# A Minibinder for Threonylcarbamoyl-AMP Synthase

The target was threonylcarbamoyl-AMP synthase from a Gammaproteobacteria bacterium.

Target sequence: MEREEKIELAANVVRDDGIIGYPTEGVWGLGCNPFSEKAVERLLRLKKRTKDKGLLLVASEIDQFFPFLEGLEENNLAQLDKIWPGPVSFLVPDNGVAPEWIVGANETLGLRVSAHPEVKSLCDQVGPLVSTSANITGFPPVKSAEDFLVYFEDEIDYVLEGSLGGLEKPTEIRHIITGEVFR

Starting binder sequence: MKEEFKRKLRPMSKEELKRAGDLLLEKIKAGDNEAAFEVLVDSFRASENEDVKELFRQLGREYKEGILSFPEIYERLVRVRAENNGNLYSI

However plausible, the structures and binding effects described here were computed, not measured.

## The central face of binder helix 3

The first step changed the binder's Phe37 to His, Val41 to Ile and Lys53 to Ile, and the variant was predicted to bind less tightly than the baseline, the starting design. Phe37 and Val41 had covered the target's Val150 and Tyr151, while Lys53, on helix 4, had paired with its Glu146. The variant could not be placed reliably, but poorer packing or the missing charge may have been responsible.

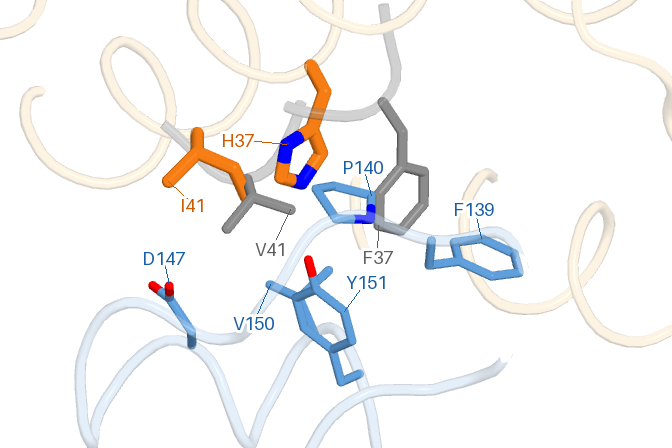
Phe37 to His and Val41 to Ile, laid onto the baseline pose near Phe139, Val150 and Tyr151, with old side chains gray, new ones orange and target residues blue. Dashes in these pictures mark polar contacts in a single prediction; only those that persist from model to model count as bonds in the text.

Introducing Glu38 to Val and Arg45 to Gln brought a predicted decline in binding. Glu38 had formed a salt bridge with the target's Lys143, and Arg45 had engaged its Asp147 and Ser144. No dependable pose emerged, perhaps because neutral side chains could not replace those charge pairs.

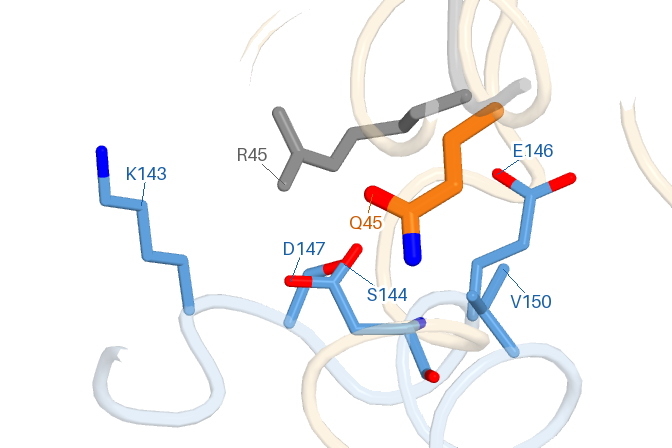
Arg45 to Gln, laid onto the baseline pose near the target's Ser144 and Asp147.

The binder with Glu34 to Ile and Phe37 to Gln was expected to bind less avidly than the baseline. Both original residues had rested against the target's Phe139 and Pro140. The new arrangement was uncertain, though a polar amide seemed a poor substitute for a ring on this nonpolar loop.

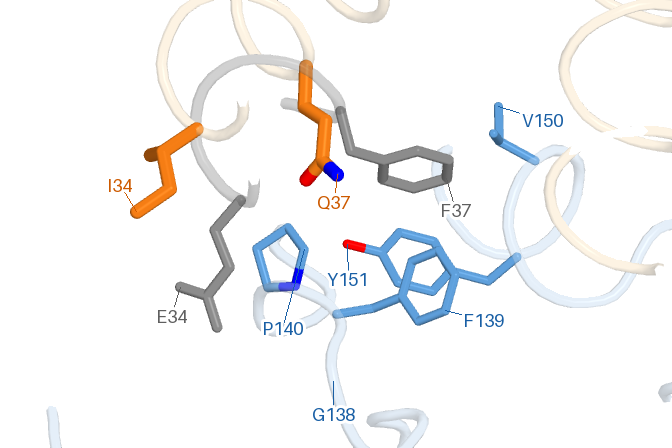
Phe37 to Gln and Glu34 to Ile, overlaid on the baseline pose beside the target's Phe139 and Pro140.

Changing Phe37 to Asn and Glu38 to Asp loosened the predicted hold on the target, and left the pose unresolved. Aspartate kept the charge that had faced the target's Lys143, whereas asparagine gave up the ring that had spanned its Phe139 and Tyr151. The lost ring was the likelier cause, although neither mutation was tested alone.

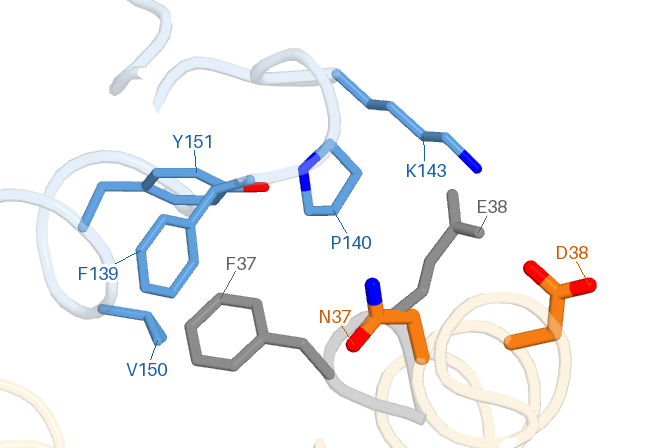
Phe37 to Asn and Glu38 to Asp, overlaid on the baseline pose near the target's Phe139, Lys143 and Tyr151.

## The charged borders of helices 3 and 4

For the variant with Glu38 to Asp and Arg57 to Ile, computed affinity was lower than the baseline's. Arg57, on helix 4, had formed a salt bridge with the target's Glu153, which isoleucine could not do. With no trustworthy pose, that loss could not be separated from the shortening at position 38.

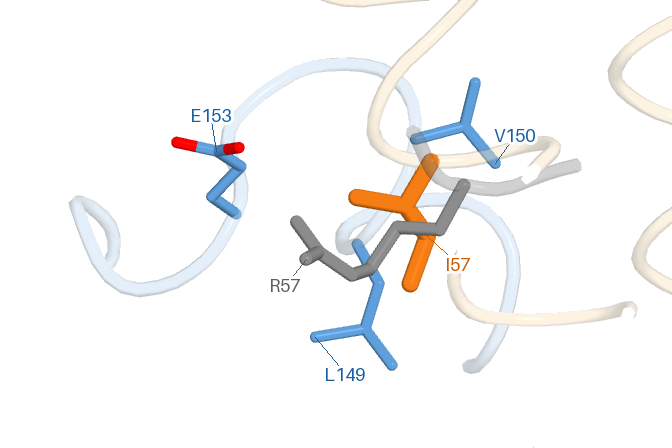
Arg57 to Ile, with the target's Leu149, Val150 and Glu153.

Compared with the baseline, the binder carrying Glu38 to Met, Val41 to Ala and Arg61 to Gln showed a predicted loss of affinity. The mutations removed charged partners of the target's Lys143 and Glu153 and trimmed the side chain lying against its Val150 and Tyr151. Any of these could explain the decline, and the variant's placement was unclear.

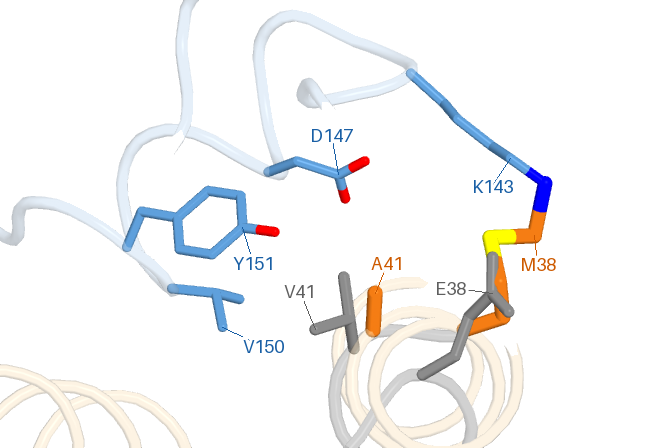
Val41 to Ala and Glu38 to Met, with the target's Lys143, Asp147, Val150 and Tyr151.

## Along helix 3, from the target's loop to its helix

The variant with Phe5 to Tyr and Glu34 to Met was predicted to bind more tightly, and became the baseline. Position 5, on helix 1, made no lasting target contact with either residue. Met34 lay against the target's Phe139, plausibly a better match for an aromatic ring than a charged glutamate, though its contribution was not isolated. Elsewhere, Glu38 gained packing on the target's Pro140 and Arg45 on its Lys143, while hydrogen bonds from Arg45 and Lys64 lapsed.

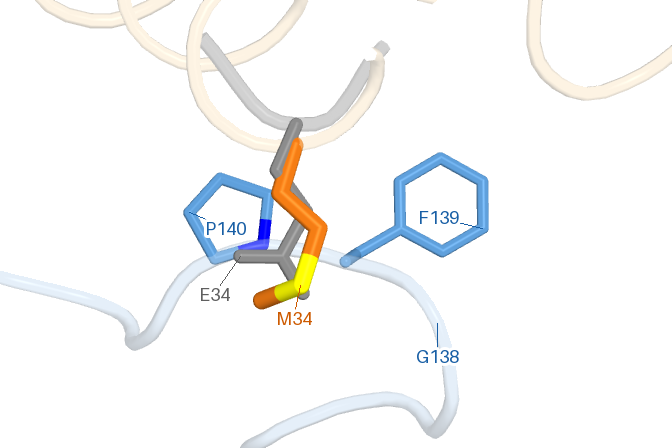
Glu34 to Met, with the target's Gly138, Phe139 and Pro140.

Introducing Asp42 to Glu, Phe44 to Leu and Arg45 to Pro produced a steep decline in predicted binding, with no reliable pose. Asp42 had paired with the target's Lys143, Arg45 with its Asp147, and Phe44 had covered its Glu146, Leu149 and Val150. Proline was a natural suspect, since it both removed a charge and tends to disrupt helices.

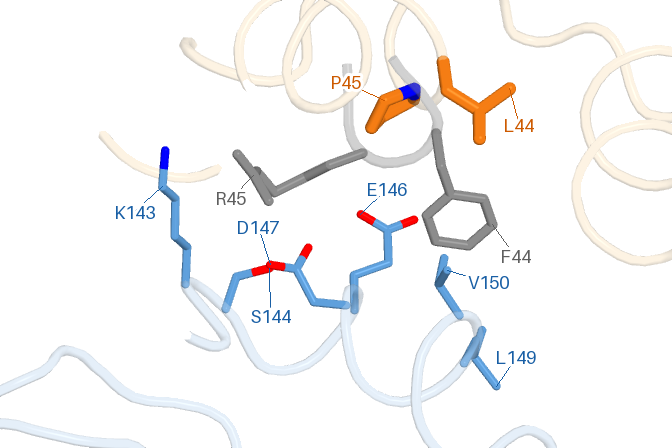
Arg45 to Pro and Phe44 to Leu, laid onto the baseline pose near the target's Glu146, Asp147 and Val150.

The binder with Glu38 to Asp and Gly60 to Ala was expected to bind more avidly, and both mutations were carried forward. Asp38 kept glutamate's contacts with the target's Pro140 and Lys143, and Ala60, like glycine, only grazed its Val150. Hydrogen bonds returned from Arg45 to the target's Ser144 and from Lys64 to its Tyr151 backbone. The mutated residues' own contacts did not explain the gain, although alanine may have steadied helix 4. The result also suggested that Asp38 had not been the main liability in earlier steps.

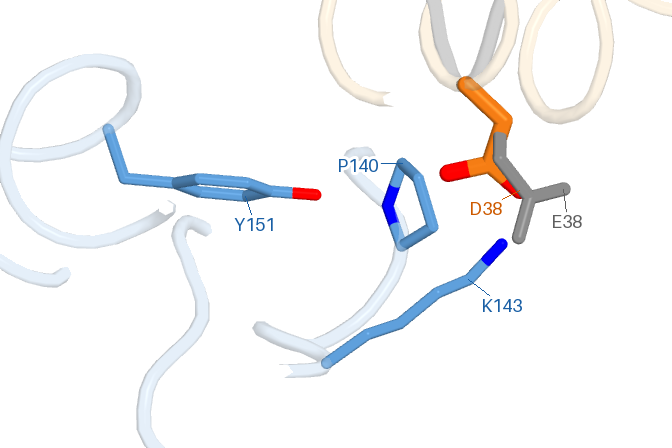
Glu38 to Asp, with the target's Pro140, Lys143 and Tyr151.

Changing Met34 to Glu and Arg57 to Ile made the predicted hold much looser. In this baseline, Met34 had rested on the target's Phe139 and Pro140, and Arg57 on its Leu149. The pose became uncertain, and either the charge restored beside the nonpolar loop or the loss of arginine's reach could have mattered.

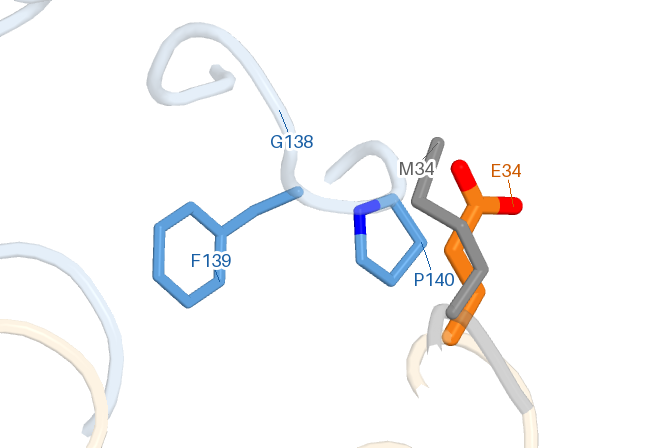
Met34 to Glu, overlaid on the baseline pose beside the target's Phe139 and Pro140.

## The charge pairs around target Lys143 and Glu146

With Asp38 to Ile and Lys53 to His, computed affinity fell far below the baseline's. Asp38 had formed a salt bridge with the target's Lys143, and Lys53 with its Glu146. Isoleucine is uncharged and histidine is short and mostly neutral, so both pairings were probably lost, though no clear pose confirmed this.

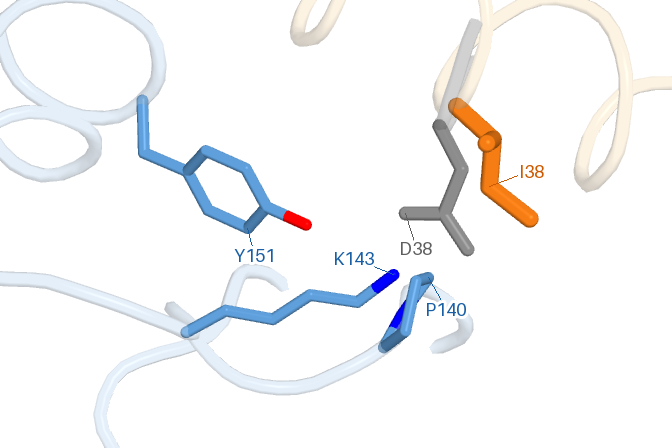
Asp38 to Ile, with the target's Pro140, Lys143 and Tyr151.

Relative to the baseline, the binder carrying Asp42 to Ser, Arg45 to Tyr and Arg57 to Ile showed a large predicted loss of affinity. It gave up the charges facing the target's Lys143 and Asp147, along with the arginine lying on its Leu149. It could not be positioned with confidence, and the cost could not be assigned to one mutation.

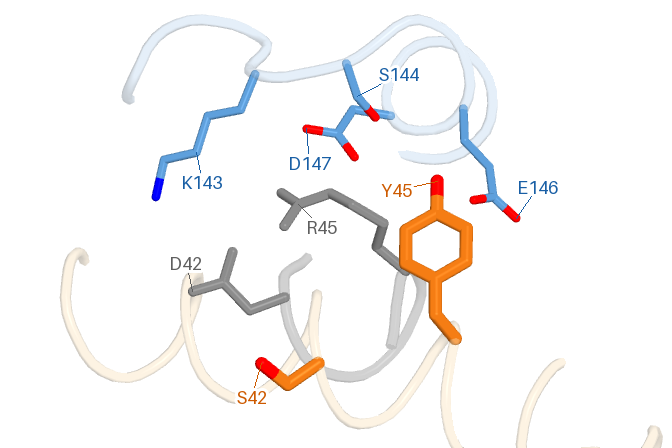
Arg45 to Tyr and Asp42 to Ser, laid onto the baseline pose near the target's Lys143, Ser144 and Asp147.

## Helix 4 and the neighboring face of helix 3

The variant with Phe44 to Tyr, Tyr63 to Gln and Lys64 to Ile was predicted to bind far more tightly, and became the baseline. Tyr44 kept contact with the target's Glu146 and Val150 but not Leu149, and Gln63 only brushed the Phe139 on which tyrosine had rested. Lys64 had lain on Phe139 and hydrogen-bonded to the target backbone at Val150 and Tyr151. Ile64 instead packed against both Ile136 and Phe139 of the target, and its backbone hydrogen-bonded to the target's Lys48.

Meanwhile, the binder's Arg61 took up a hydrogen bond to the Val150 backbone, and Arg57 settled against Val150. Nonpolar packing at position 64 was an attractive explanation, but all three mutations arrived together.

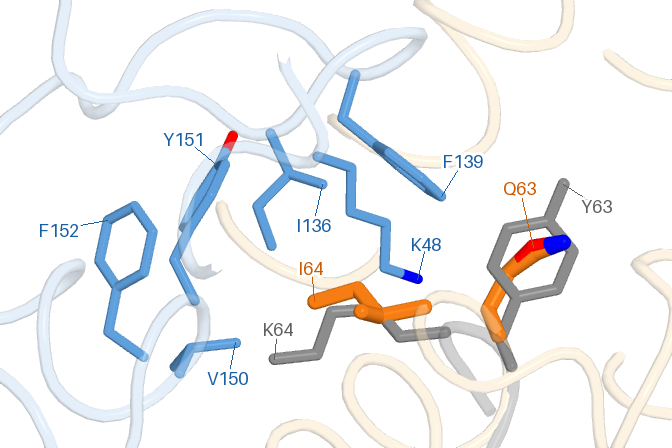
Lys64 to Ile and Tyr63 to Gln, with the target's Lys48, Ile136, Phe139 and Tyr151.

Introducing Met34 to Leu and Phe37 to Lys caused a sharp drop in predicted binding. Met34 had lined the target's Gly138, Phe139 and Pro140, and Phe37 had reached from that loop to its Tyr151. No firm pose was found, but lysine would have put a charge into this nonpolar patch.

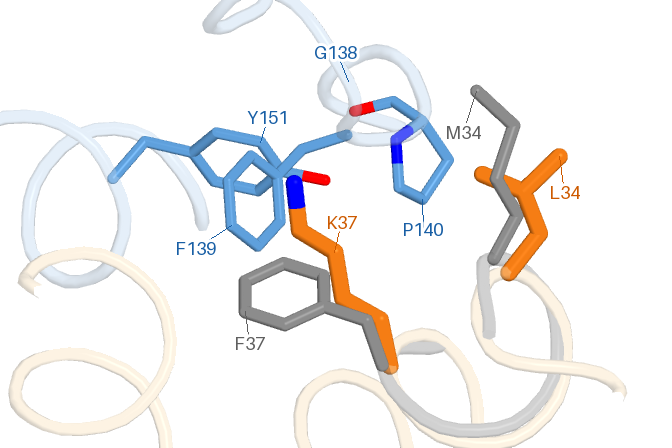
Phe37 to Lys and Met34 to Leu, overlaid on the baseline pose near the target's Phe139, Pro140 and Tyr151.

The binder with Ala60 to Met and Glu65 to Asp was expected to bind much less avidly than the baseline. Ala60 had just reached the target's Val150, and Glu65 had sat near its like-charged Glu153. Methionine may have crowded the interface, though the doubtful pose left the cause open.

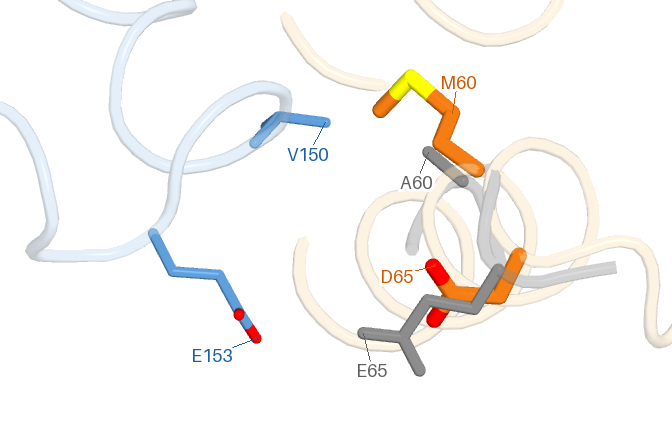
Ala60 to Met and Glu65 to Asp, with the target's Val150 and Glu153.

## The polar flank of helix 3

Changing Asp42 to Leu and Ala60 to Ser greatly loosened the predicted hold, and the variant found no convincing pose. Leucine could not reproduce the salt bridge from Asp42 to the target's Lys143. Serine, beside the target's Val150, may also have supported helix 4 less well than alanine.

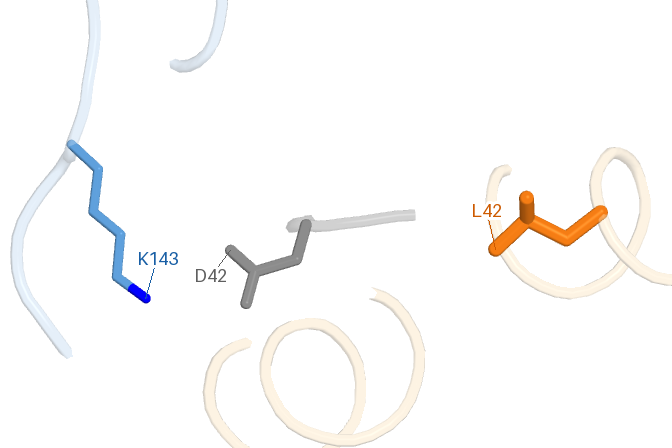
Asp42 to Leu, laid onto the baseline pose near the target's Lys143.

For the variant with Asp38 to Glu and Arg45 to Leu, computed affinity was far lower than the baseline's. Leu45 packed on the target's Glu146 and Asp147 but lost arginine's salt bridge to Asp147 and hydrogen bond to Ser144. Glu38 touched the target's Pro140 and Lys143 without forming a salt bridge, and Val41 lost contact with its Tyr151. Since Glu38 had made that bridge in earlier baselines, losing Arg45 seemed the likelier cause.

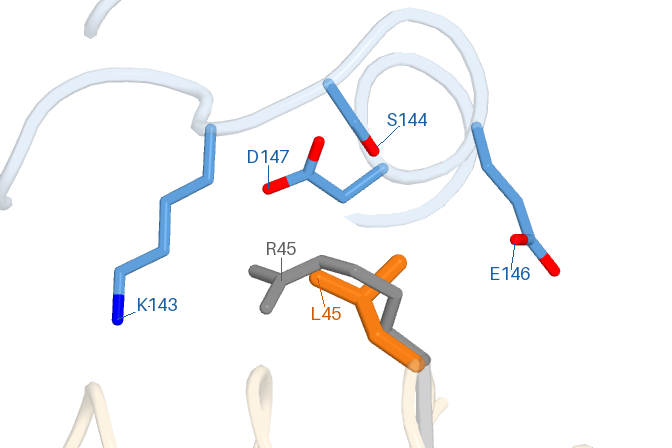
Arg45 to Leu, with the target's Lys143, Ser144, Glu146 and Asp147.

## The interface as a whole

The best design carried Phe5 to Tyr, Glu34 to Met, Glu38 to Asp, Phe44 to Tyr, Gly60 to Ala, Tyr63 to Gln and Lys64 to Ile. Its interface was modelled with confidence, and it was predicted to bind far better than the starting design.

Final binder sequence: MKEEYKRKLRPMSKEELKRAGDLLLEKIKAGDNMAAFDVLVDSYRASENEDVKELFRQLAREQIEGILSFPEIYERLVRVRAENNGNLYSI

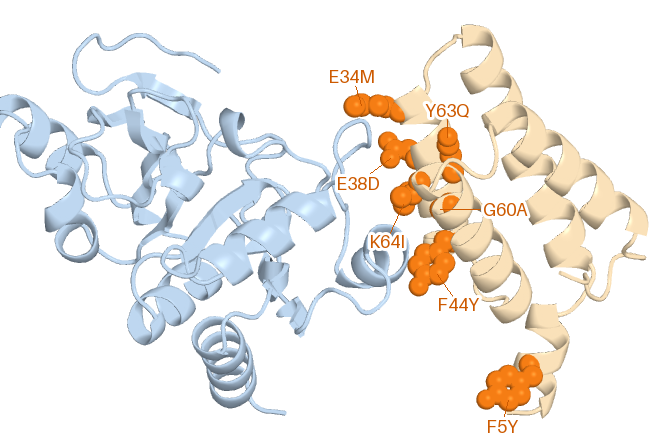
The final complex, with the target pale blue, the binder pale orange and side chains that differ from the start as orange spheres.

The predictions favored a nonpolar center on helices 3 and 4. The binder's Met34, Phe37 and Ile64 covered the target loop around Phe139, Phe37 and Val41 met its Tyr151, and aromatic Tyr44 lay on its Val150. Complementary charges framed this center: acidic residues at binder positions 38 and 42 for the target's Lys143, Arg45 for its Asp147 and Ser144, Lys53 for its Glu146, and Arg57 and Arg61 for its Glu153.

Because every step combined mutations, these preferences remained inferences. The predictions favored keeping a small alanine at position 60, and avoiding polar or charged replacements for Phe37, proline in helix 3, and neutral substitutes for the salt-bridging residues, especially Arg45.